Engineer: The target is a bacterial uracil-DNA glycosylase-like domain-containing protein.

Target sequence: MHCRSFPPIASPGSWVLILGTMPGKVSLREQQYYAHPQNLFWRITAEILGFDATSAYPLRVSSLKDHGVALWDVLQSCTRESSLDADIVAHTIVPNDFGRFFTACPDIRRVCFNGAKAAALYARHVKPFLQDAPTVEYVQLPSTSPANAAIPRADKLRAWSVIKHNA

Starting binder: MNLEDAEYELQMLMDEFADAVAYYEQIRARGASRGTLRHIMNAVLDLRAKVKVSKKRVARLAREDRARKAQQ

Modelled complex:
């Protein structure tokens, strides 16, 4: 099963970039970032940035951009034997072109990973190969999957608050 | 439960497991108490067990789906 990620949501003035691994099955089907109703991404970002999580997708996208938040994924394409990130065929991985991205968005100061898998893939497939490495802070965030009993909700929200300007 | 739902559940459990491991390491580095670390480690081990069970369910459902499609 060949998977292809979406174009980034970004503006030239974006200051923070949020990265997942690759869109899930529902997101690919709907052609929208974080489309699965159980994923908390839109609820968490809406709470932090102050927009309506129940608004139409284009309005939610506009709200991210208005707050200087860019959104993308680490992988451009891969073969995945199921709908699971664990079943990504490693030798088929093609990362997105982050050199070109950072040139288009020169004001990025923070790169946040939505979960550990995205952070690991970026560190392995992207960071060592950037010719003009940006001066950015890298932050791994707890994934936006449903609440995890091991992580208090307040700590999850506090971690994600780094996407707010002056956080 | 169908295969699509089982795969989504497994993906969520794997994400939760990875988050719990990362959280454990973070609070350990900040000097969390032994009691707090034990509590979080128990949650990590519970998630690991749930992932293992869910992996077996997904594997079974995937075999059944392939067999059903091969009878076309």
């Amino acid at each position: 099963m060949h998977c292809r990620s979406f174009p980034p949501i970004a503006s030239p003035g974006s200051w923070v970039l949020i990265l997942g691994t690759m869109p899930g099955k529902v997101s690919l089907r709907e052609q929208q970032y974080y489309a699965h109703p159980q994923n908390l991404f839109w609820r968490i970002t809406a709470e932090i940035l102050g927009f309506d999580a129940t608004s139409a997708y284009p309005l939610r996208v506009s709200s991210l951009k208005d707050h200087g938040v860019a959104l993308w994924d680490v992988l451009q394409s891969c073969t995945r034997e199921s709908s699971l990130d664990a079943d990504i065929v490693a030798h088929t991985i093609v990362p997105n072109d982050f050199g070109r991205f950072f040139t288009a968005c020169p004001d990025i100061r923070r790169v946040c990973f939505n979960g550990a898998k995205a952070a690991a893939l970026y560190a392995r497939h992207v960071k060592p190969f950037l010719q003009d490495a940006p001066t950015v802070e890298y932050v791994q965030l707890p994934s936006t999957s449903p609440a995890n009993a091991a992580i208090p909700r307040a700590d999850k929200l506090r971690a994600w608050s780094v996407i707010k300007h002056n956080a | 439960m169908n295969l699509e739902d089982a795969e989504y559940e497994l993906q969520m459990l794997m994400d939760e497991f990875a988050d719990a491991v990362a959280y454990y390491e973070q609070i350990r580095a900040r000097g969390a108490s032994r009691g707090t670390l034990r509590h979080i480690m128990n949650a990590v081990l519970d998630l690991r067990a749930k992932v293992k069970v869910s992996k077996k369910r997904v594997a079974r459902l995937a075999r059944e789906d392939r067999a059903r499609k091969a009878q076309q």

Analyst: All the structures and outcomes here are computed predictions, not measurements.

Engineer: Is changing the binder's Tyr8 to Arg, in its first helix, bad news for binding?

Analyst: Yes, very bad news: predicted binding is far worse, so the starting design remains the incumbent, our best so far. Tyr8 rests against the target's His36 and Gln38. Arginine gives up that packing and brings a positive charge near the target's Lys25, and both effects probably hurt. Other contacts shift too, with binder Glu4 losing its salt bridge to the target's Arg29.

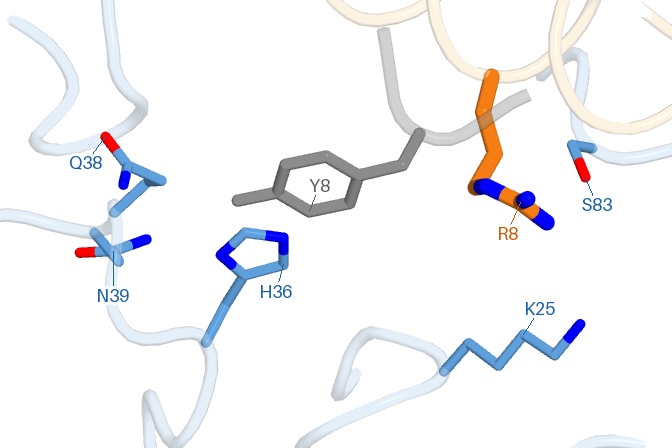
Binder Tyr8 to Arg, with the old side chain gray, the new one orange, and target residues including Lys25, His36 and Gln38 blue. Dashes in these pictures mark polar contacts in a single prediction; the text counts only contacts that most of the models share.

Engineer: Is Met12 to Thr, a turn along the same helix, a favourable substitution?

Analyst: Yes, it is predicted to be favourable, and this mutant becomes the incumbent. Both side chains lie against the target's Pro146, so the contacts don't explain the gain. The shorter, less flexible threonine may simply fit that loop more easily.

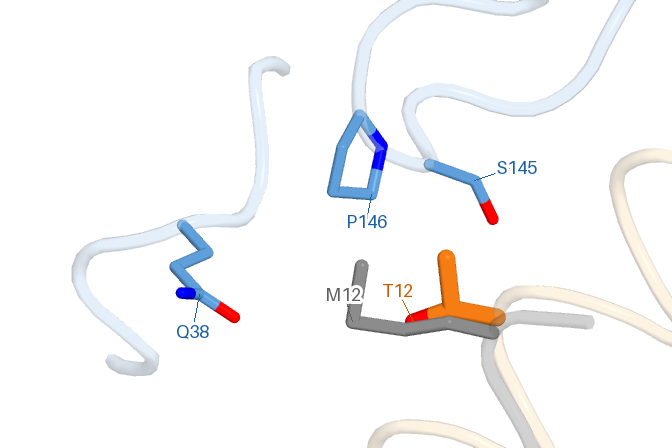
Binder Met12 to Thr, with the target's Gln38, Ser145 and Pro146.

Engineer: Does Glu7 to Tyr retain, exceed or fall short of the incumbent's binding?

Analyst: It falls short in the prediction, so Glu7 stays. The glutamate hydrogen-bonds to Ser83 in a target loop. Tyrosine lies along that loop's Ser82, Ser83 and Leu84 without making the bond. In this design, the added packing apparently doesn't make up for what glutamate supplies.

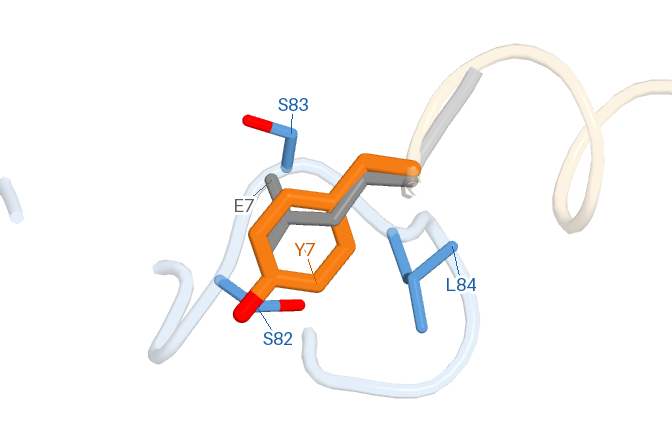
Binder Glu7 to Tyr beside the target's Ser82, Ser83 and Leu84.

Engineer: True or false: the Glu16 to Asn mutant would outperform the incumbent.

Analyst: True, it is predicted to bind better, and it takes over. This first-helix position already touches the target's Asn148 and hydrogen-bonds to it through the binder backbone. Asparagine keeps both contacts and adds hydrogen bonds to the target backbone at Pro146 and Ala147, while binder Asp15 settles against target Ser145. A short amide, able to donate as well as accept hydrogen bonds, seems well matched to this loop.

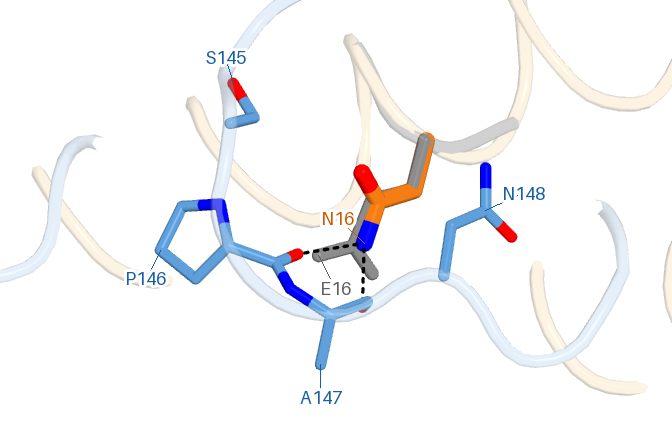
Binder Glu16 to Asn, with target residues Ser145 through Asn148.

Engineer: True or false: combining Leu10 to Val, Ala18 to Leu and Asp19 to Leu in the first helix makes binding less tight.

Analyst: True, predicted binding is far weaker, with no reliable placement of the binder, and none of these is kept. In the incumbent, Leu10 meets the target's Leu84, Ala18 grazes its Ala116, and Asp19 hydrogen-bonds to its Ser143. Leucine's side chain cannot replace those hydrogen bonds, but lost packing or crowding at the other positions could also be responsible.

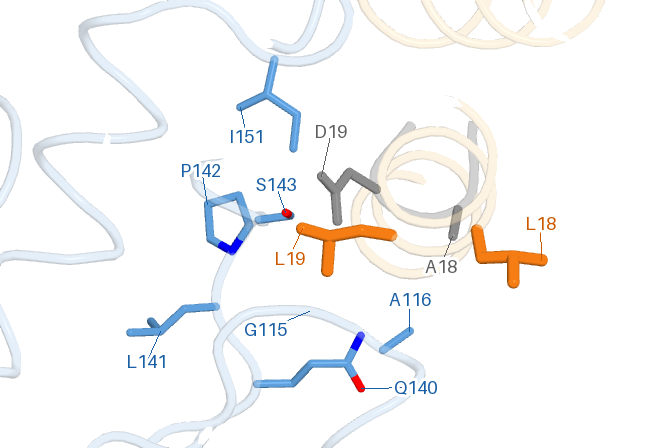
Binder Asp19 to Leu and Ala18 to Leu, with target residues including Ala116, Pro142 and Ser143.

Engineer: Is Ala20 to Gly bad news for the binder?

Analyst: Neither good nor bad, as modelled, so alanine stays. Either residue only brushes the target's Asn148, Ala150 and Ile151, which suggests the methyl group adds little. Binder Met14 loses contact with the target's Ala86 at no evident cost.

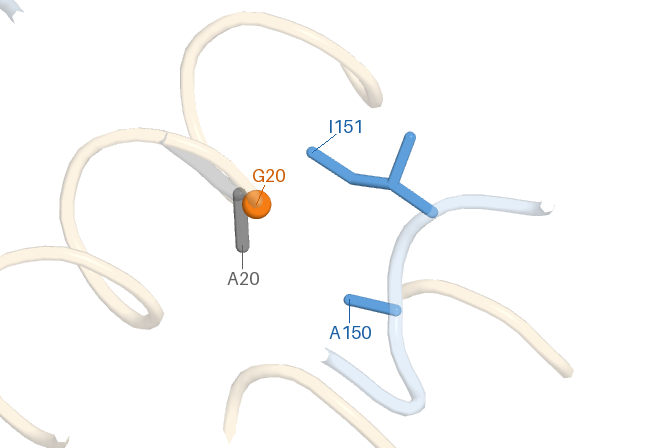
Binder Ala20 to Gly near the target's Ala150 and Ile151.

Engineer: Are Asp15 to Asn, Ala22 to His and Ile27 to Lys, all in the first helix, favourable together?

Analyst: Yes, computed binding improves, and all three enter the incumbent. Asn15 keeps aspartate's hydrogen bond to the target's Ser145 while removing a negative charge near its Asp85. His22 leans on the target's strand residue Gln140, which alanine hardly reaches. Lys27 forms a salt bridge with Asp155 on a target helix, where isoleucine has no lasting contact. Each is chemically plausible, but the gain belongs to the set.

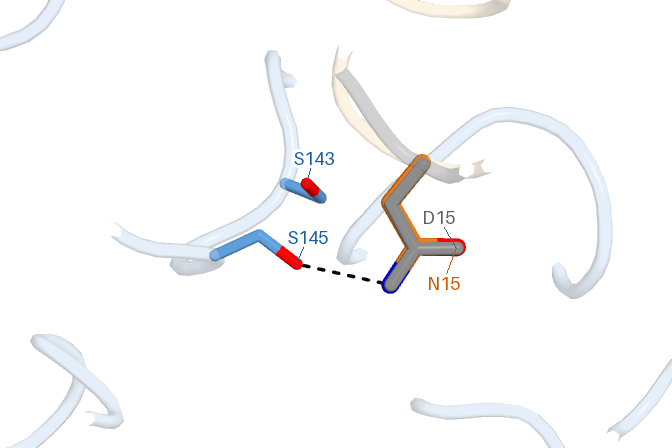
Binder Asp15 to Asn, with the target's Ser143 and Ser145.

Engineer: Does Tyr8 to Ser match, beat or fall short of this new incumbent?

Analyst: Its predicted binding falls short, and Tyr8 stays. Serine scarcely reaches the target's His36 and Gln38, where the tyrosine ring sits. Since both a small neutral residue and the long, charged arginine lose that packing and fare worse, the ring's fit probably matters.

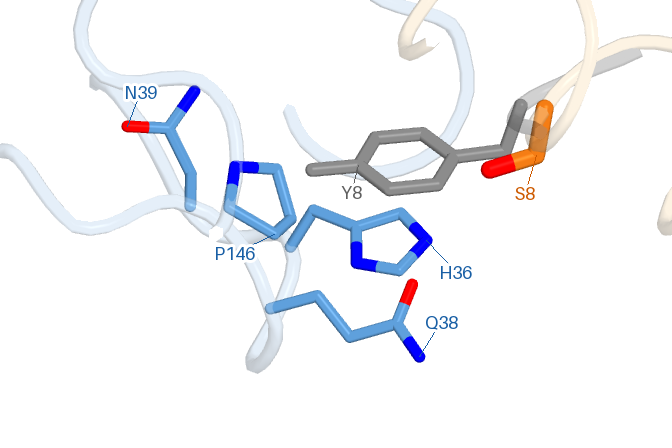
Binder Tyr8 to Ser, with the target's His36, Gln38, Asn39 and Pro146.

Engineer: True or false: Gln11 to Ile would outperform the incumbent.

Analyst: False, it is expected to underperform and is dropped. Binder Gln11 lies against the target's Asp85 and hydrogen-bonds to its backbone. Isoleucine has no polar group for that bond and finds no stable contact, which likely explains the loss. Nearby, the target's Lys25 switches its salt bridge from binder Glu4 to Glu7, and Glu7 leaves the target's Leu84.

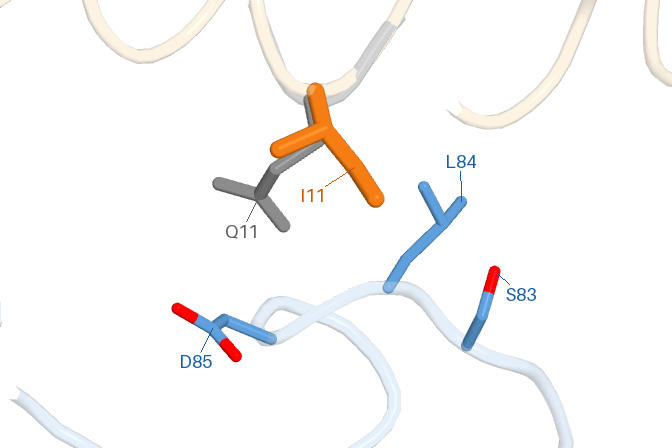
Binder Gln11 to Ile beside the target's Ser83, Leu84 and Asp85.

Engineer: True or false: Ala20 to Gly, made on the present incumbent, binds less tightly.

Analyst: False, modelled binding is again roughly equal, and alanine remains. With or without the methyl group, this position only skims the target's Asn148, Ala150 and Ile151.

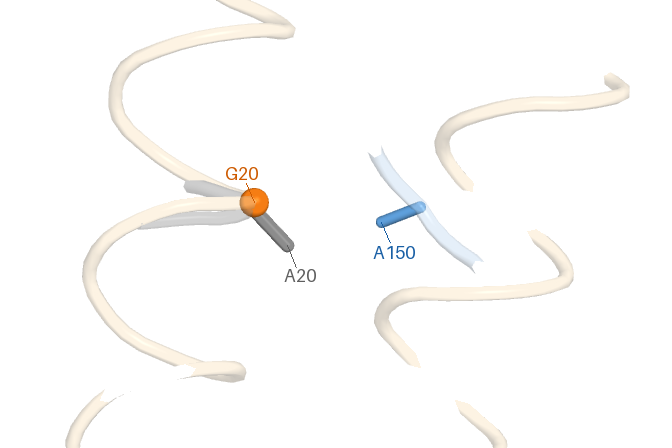
Binder Ala20 to Gly, with the target's Ala150.

Engineer: Is Glu7 to Lys bad news for binding?

Analyst: Yes, the prediction is worse, so glutamate is kept. In this incumbent, Glu7 hydrogen-bonds to the target's Ser83 and touches its Leu84, whereas lysine makes only glancing contact with that loop. Binder Glu4 also loses its salt bridge to the target's Arg29, so the cost may extend beyond the substituted residue.

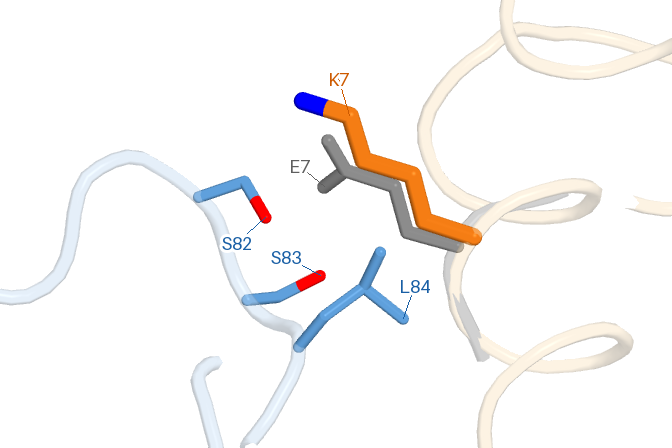
Binder Glu7 to Lys, with the target's Ser82, Ser83 and Leu84.

Engineer: Is His22 to Asn a favourable substitution?

Analyst: It is predicted to be neutral, and His22 stays. Asparagine trades histidine's packing against the target's Gln140 for faint contact there and at target Ala116. That suggests the histidine isn't essential to the gain from the triple substitution that introduced it.

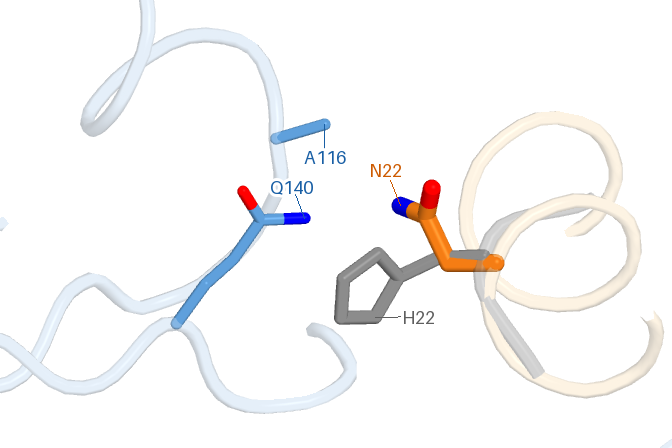
Binder His22 to Asn near the target's Ala116 and Gln140.

Engineer: Does His39 to Pro, in the binder's second helix, retain, exceed or fall short of the incumbent's binding?

Analyst: It retains the computed binding but isn't adopted. Neither residue has a persistent contact with the target. Proline often disrupts helices, though, and a tie at the interface says little about folding stability.

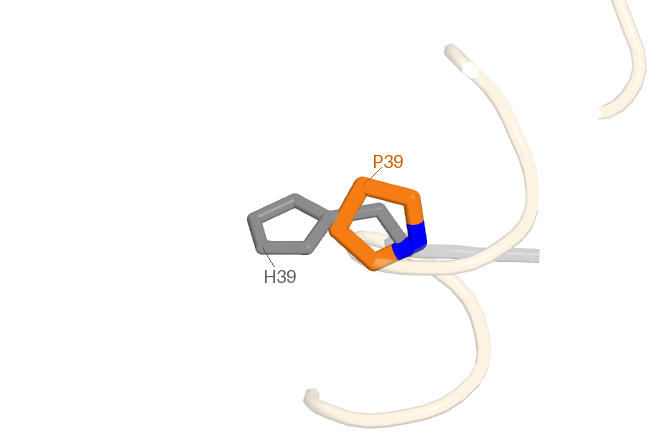
Binder His39 to Pro, with no target residue close enough to be drawn.

Engineer: True or false: a mutant with Glu4 to Lys, Leu10 to Arg and Ala18 to Ile would outperform the incumbent.

Analyst: False, it is predicted to do far worse, with no dependable bound arrangement, and is set aside. Binder Glu4 pairs with Lys25 and Arg29 on a target helix, so lysine could turn attraction into repulsion. Arg10 would put a charge by the target's hydrophobic Leu84, and Ile18 would add bulk near its Ala116. These are inferences from the incumbent, and no single substitution can be blamed.

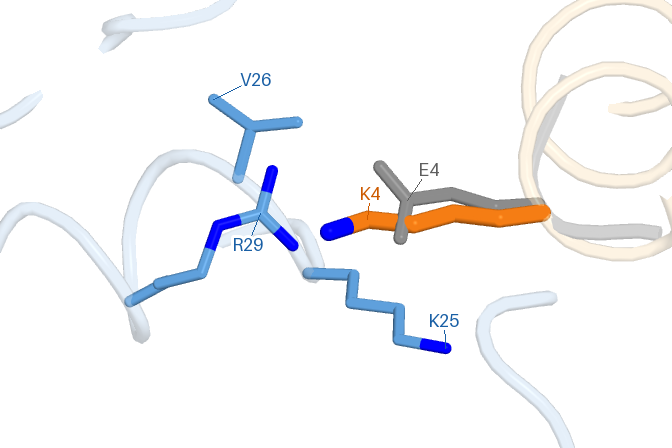
Binder Glu4 to Lys, laid onto the earlier design's pose, with the target's Lys25, Val26 and Arg29.

Engineer: True or false: Glu7 to Tyr, on the present incumbent, binds less tightly.

Analyst: False, this time predicted binding is about equal, and Glu7 stays. Tyrosine gives up the hydrogen bond to the target's Ser83 and rests against its Ser82 and Leu84, while binder Glu4 loses its salt bridge to target Lys25. The same substitution hurts the earlier design, so its effect seems to depend on the surrounding sequence. The contacts don't clearly show why.

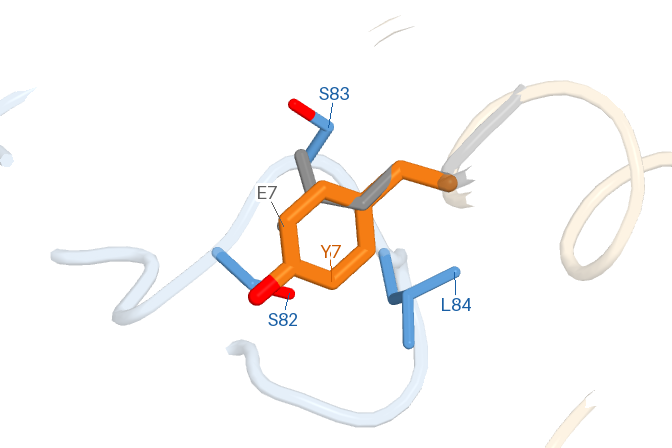
Binder Glu7 to Tyr, with the target's Ser82, Ser83 and Leu84.

Engineer: Is Glu4 to Asp bad news?

Analyst: No, it makes little predicted difference, and the incumbent stands. The shorter aspartate keeps the packing and salt bridge with the target's Lys25 but loses the bridge to its Arg29. A negative charge beside this basic patch may be enough, even without both pairings.

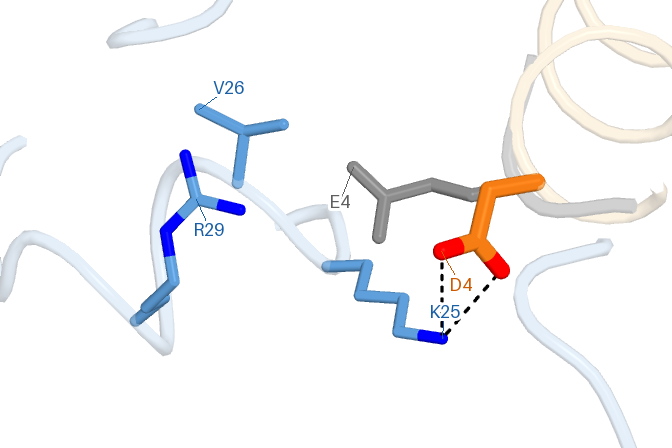
Binder Glu4 to Asp beside the target's Lys25, Val26 and Arg29.

Engineer: Is it favourable to combine Gln11 to Lys, Thr12 to Ile and Ala43 to Trp?

Analyst: No, the prediction is strongly unfavourable and gives no trustworthy pose, so none is carried forward. In the incumbent, Gln11 bonds to the target's Asp85 backbone, Thr12 meets its Pro146, and Ala43, on the binder's second helix, sits against target Ala150. Tryptophan might be too large for that spot, but its effect can't be separated from the other two.

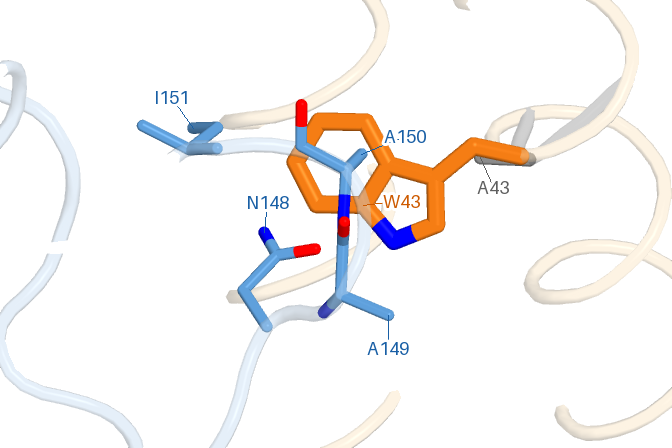
Binder Ala43 to Trp, laid onto the earlier design's pose, with target residues Asn148 through Ile151.

Engineer: Which design comes out best overall?

Analyst: The one carrying Met12 to Thr, Asp15 to Asn, Glu16 to Asn, Ala22 to His and Ile27 to Lys. It is predicted to bind far better than the start, with a confidently modelled interface.

Its sequence: MNLEDAEYELQTLMNNFADAVHYYEQKRARGASRGTLRHIMNAVLDLRAKVKVSKKRVARLAREDRARKAQQ

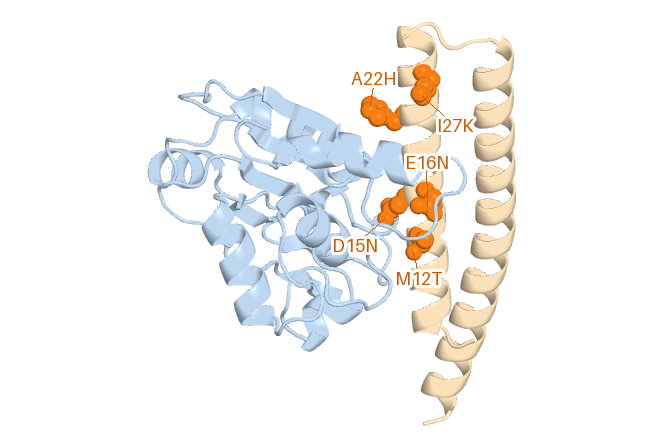
The whole final complex, with the target pale blue, the binder pale orange, and side chains that differ from the start as orange spheres.

Engineer: What does this target want from a binder?

Analyst: The predictions favour a first helix that offers hydrogen bonds to the target's loops: binder Glu7 to target Ser83, Gln11 to the Asp85 backbone, Asn15 to Ser145, Asn16 to the Pro146 and Ala147 backbone, and Asp19 to Ser143. They also favour tyrosine at binder position 8, against the target's His36 and Gln38, and threonine over methionine at 12.

Complementary charges flank these contacts, with an acidic residue at binder position 4 facing the target's Lys25, and binder Lys27 facing its Asp155, although Lys27 and Asn15 are supported only as part of a set. Binder Leu10, Met14, Tyr23 and Ala43 add packing that no single substitution tests, while positions 20, 22 and 39 tolerate the replacements tried.

The predictions argue against replacing the binder's Tyr8 with a small or positive residue, or putting lysine at 7 or isoleucine at 11. Bulk at 18 or 43, a positive charge at 4, and loss of Leu10 or Asp19 also call for caution, though that evidence comes only from combined substitutions.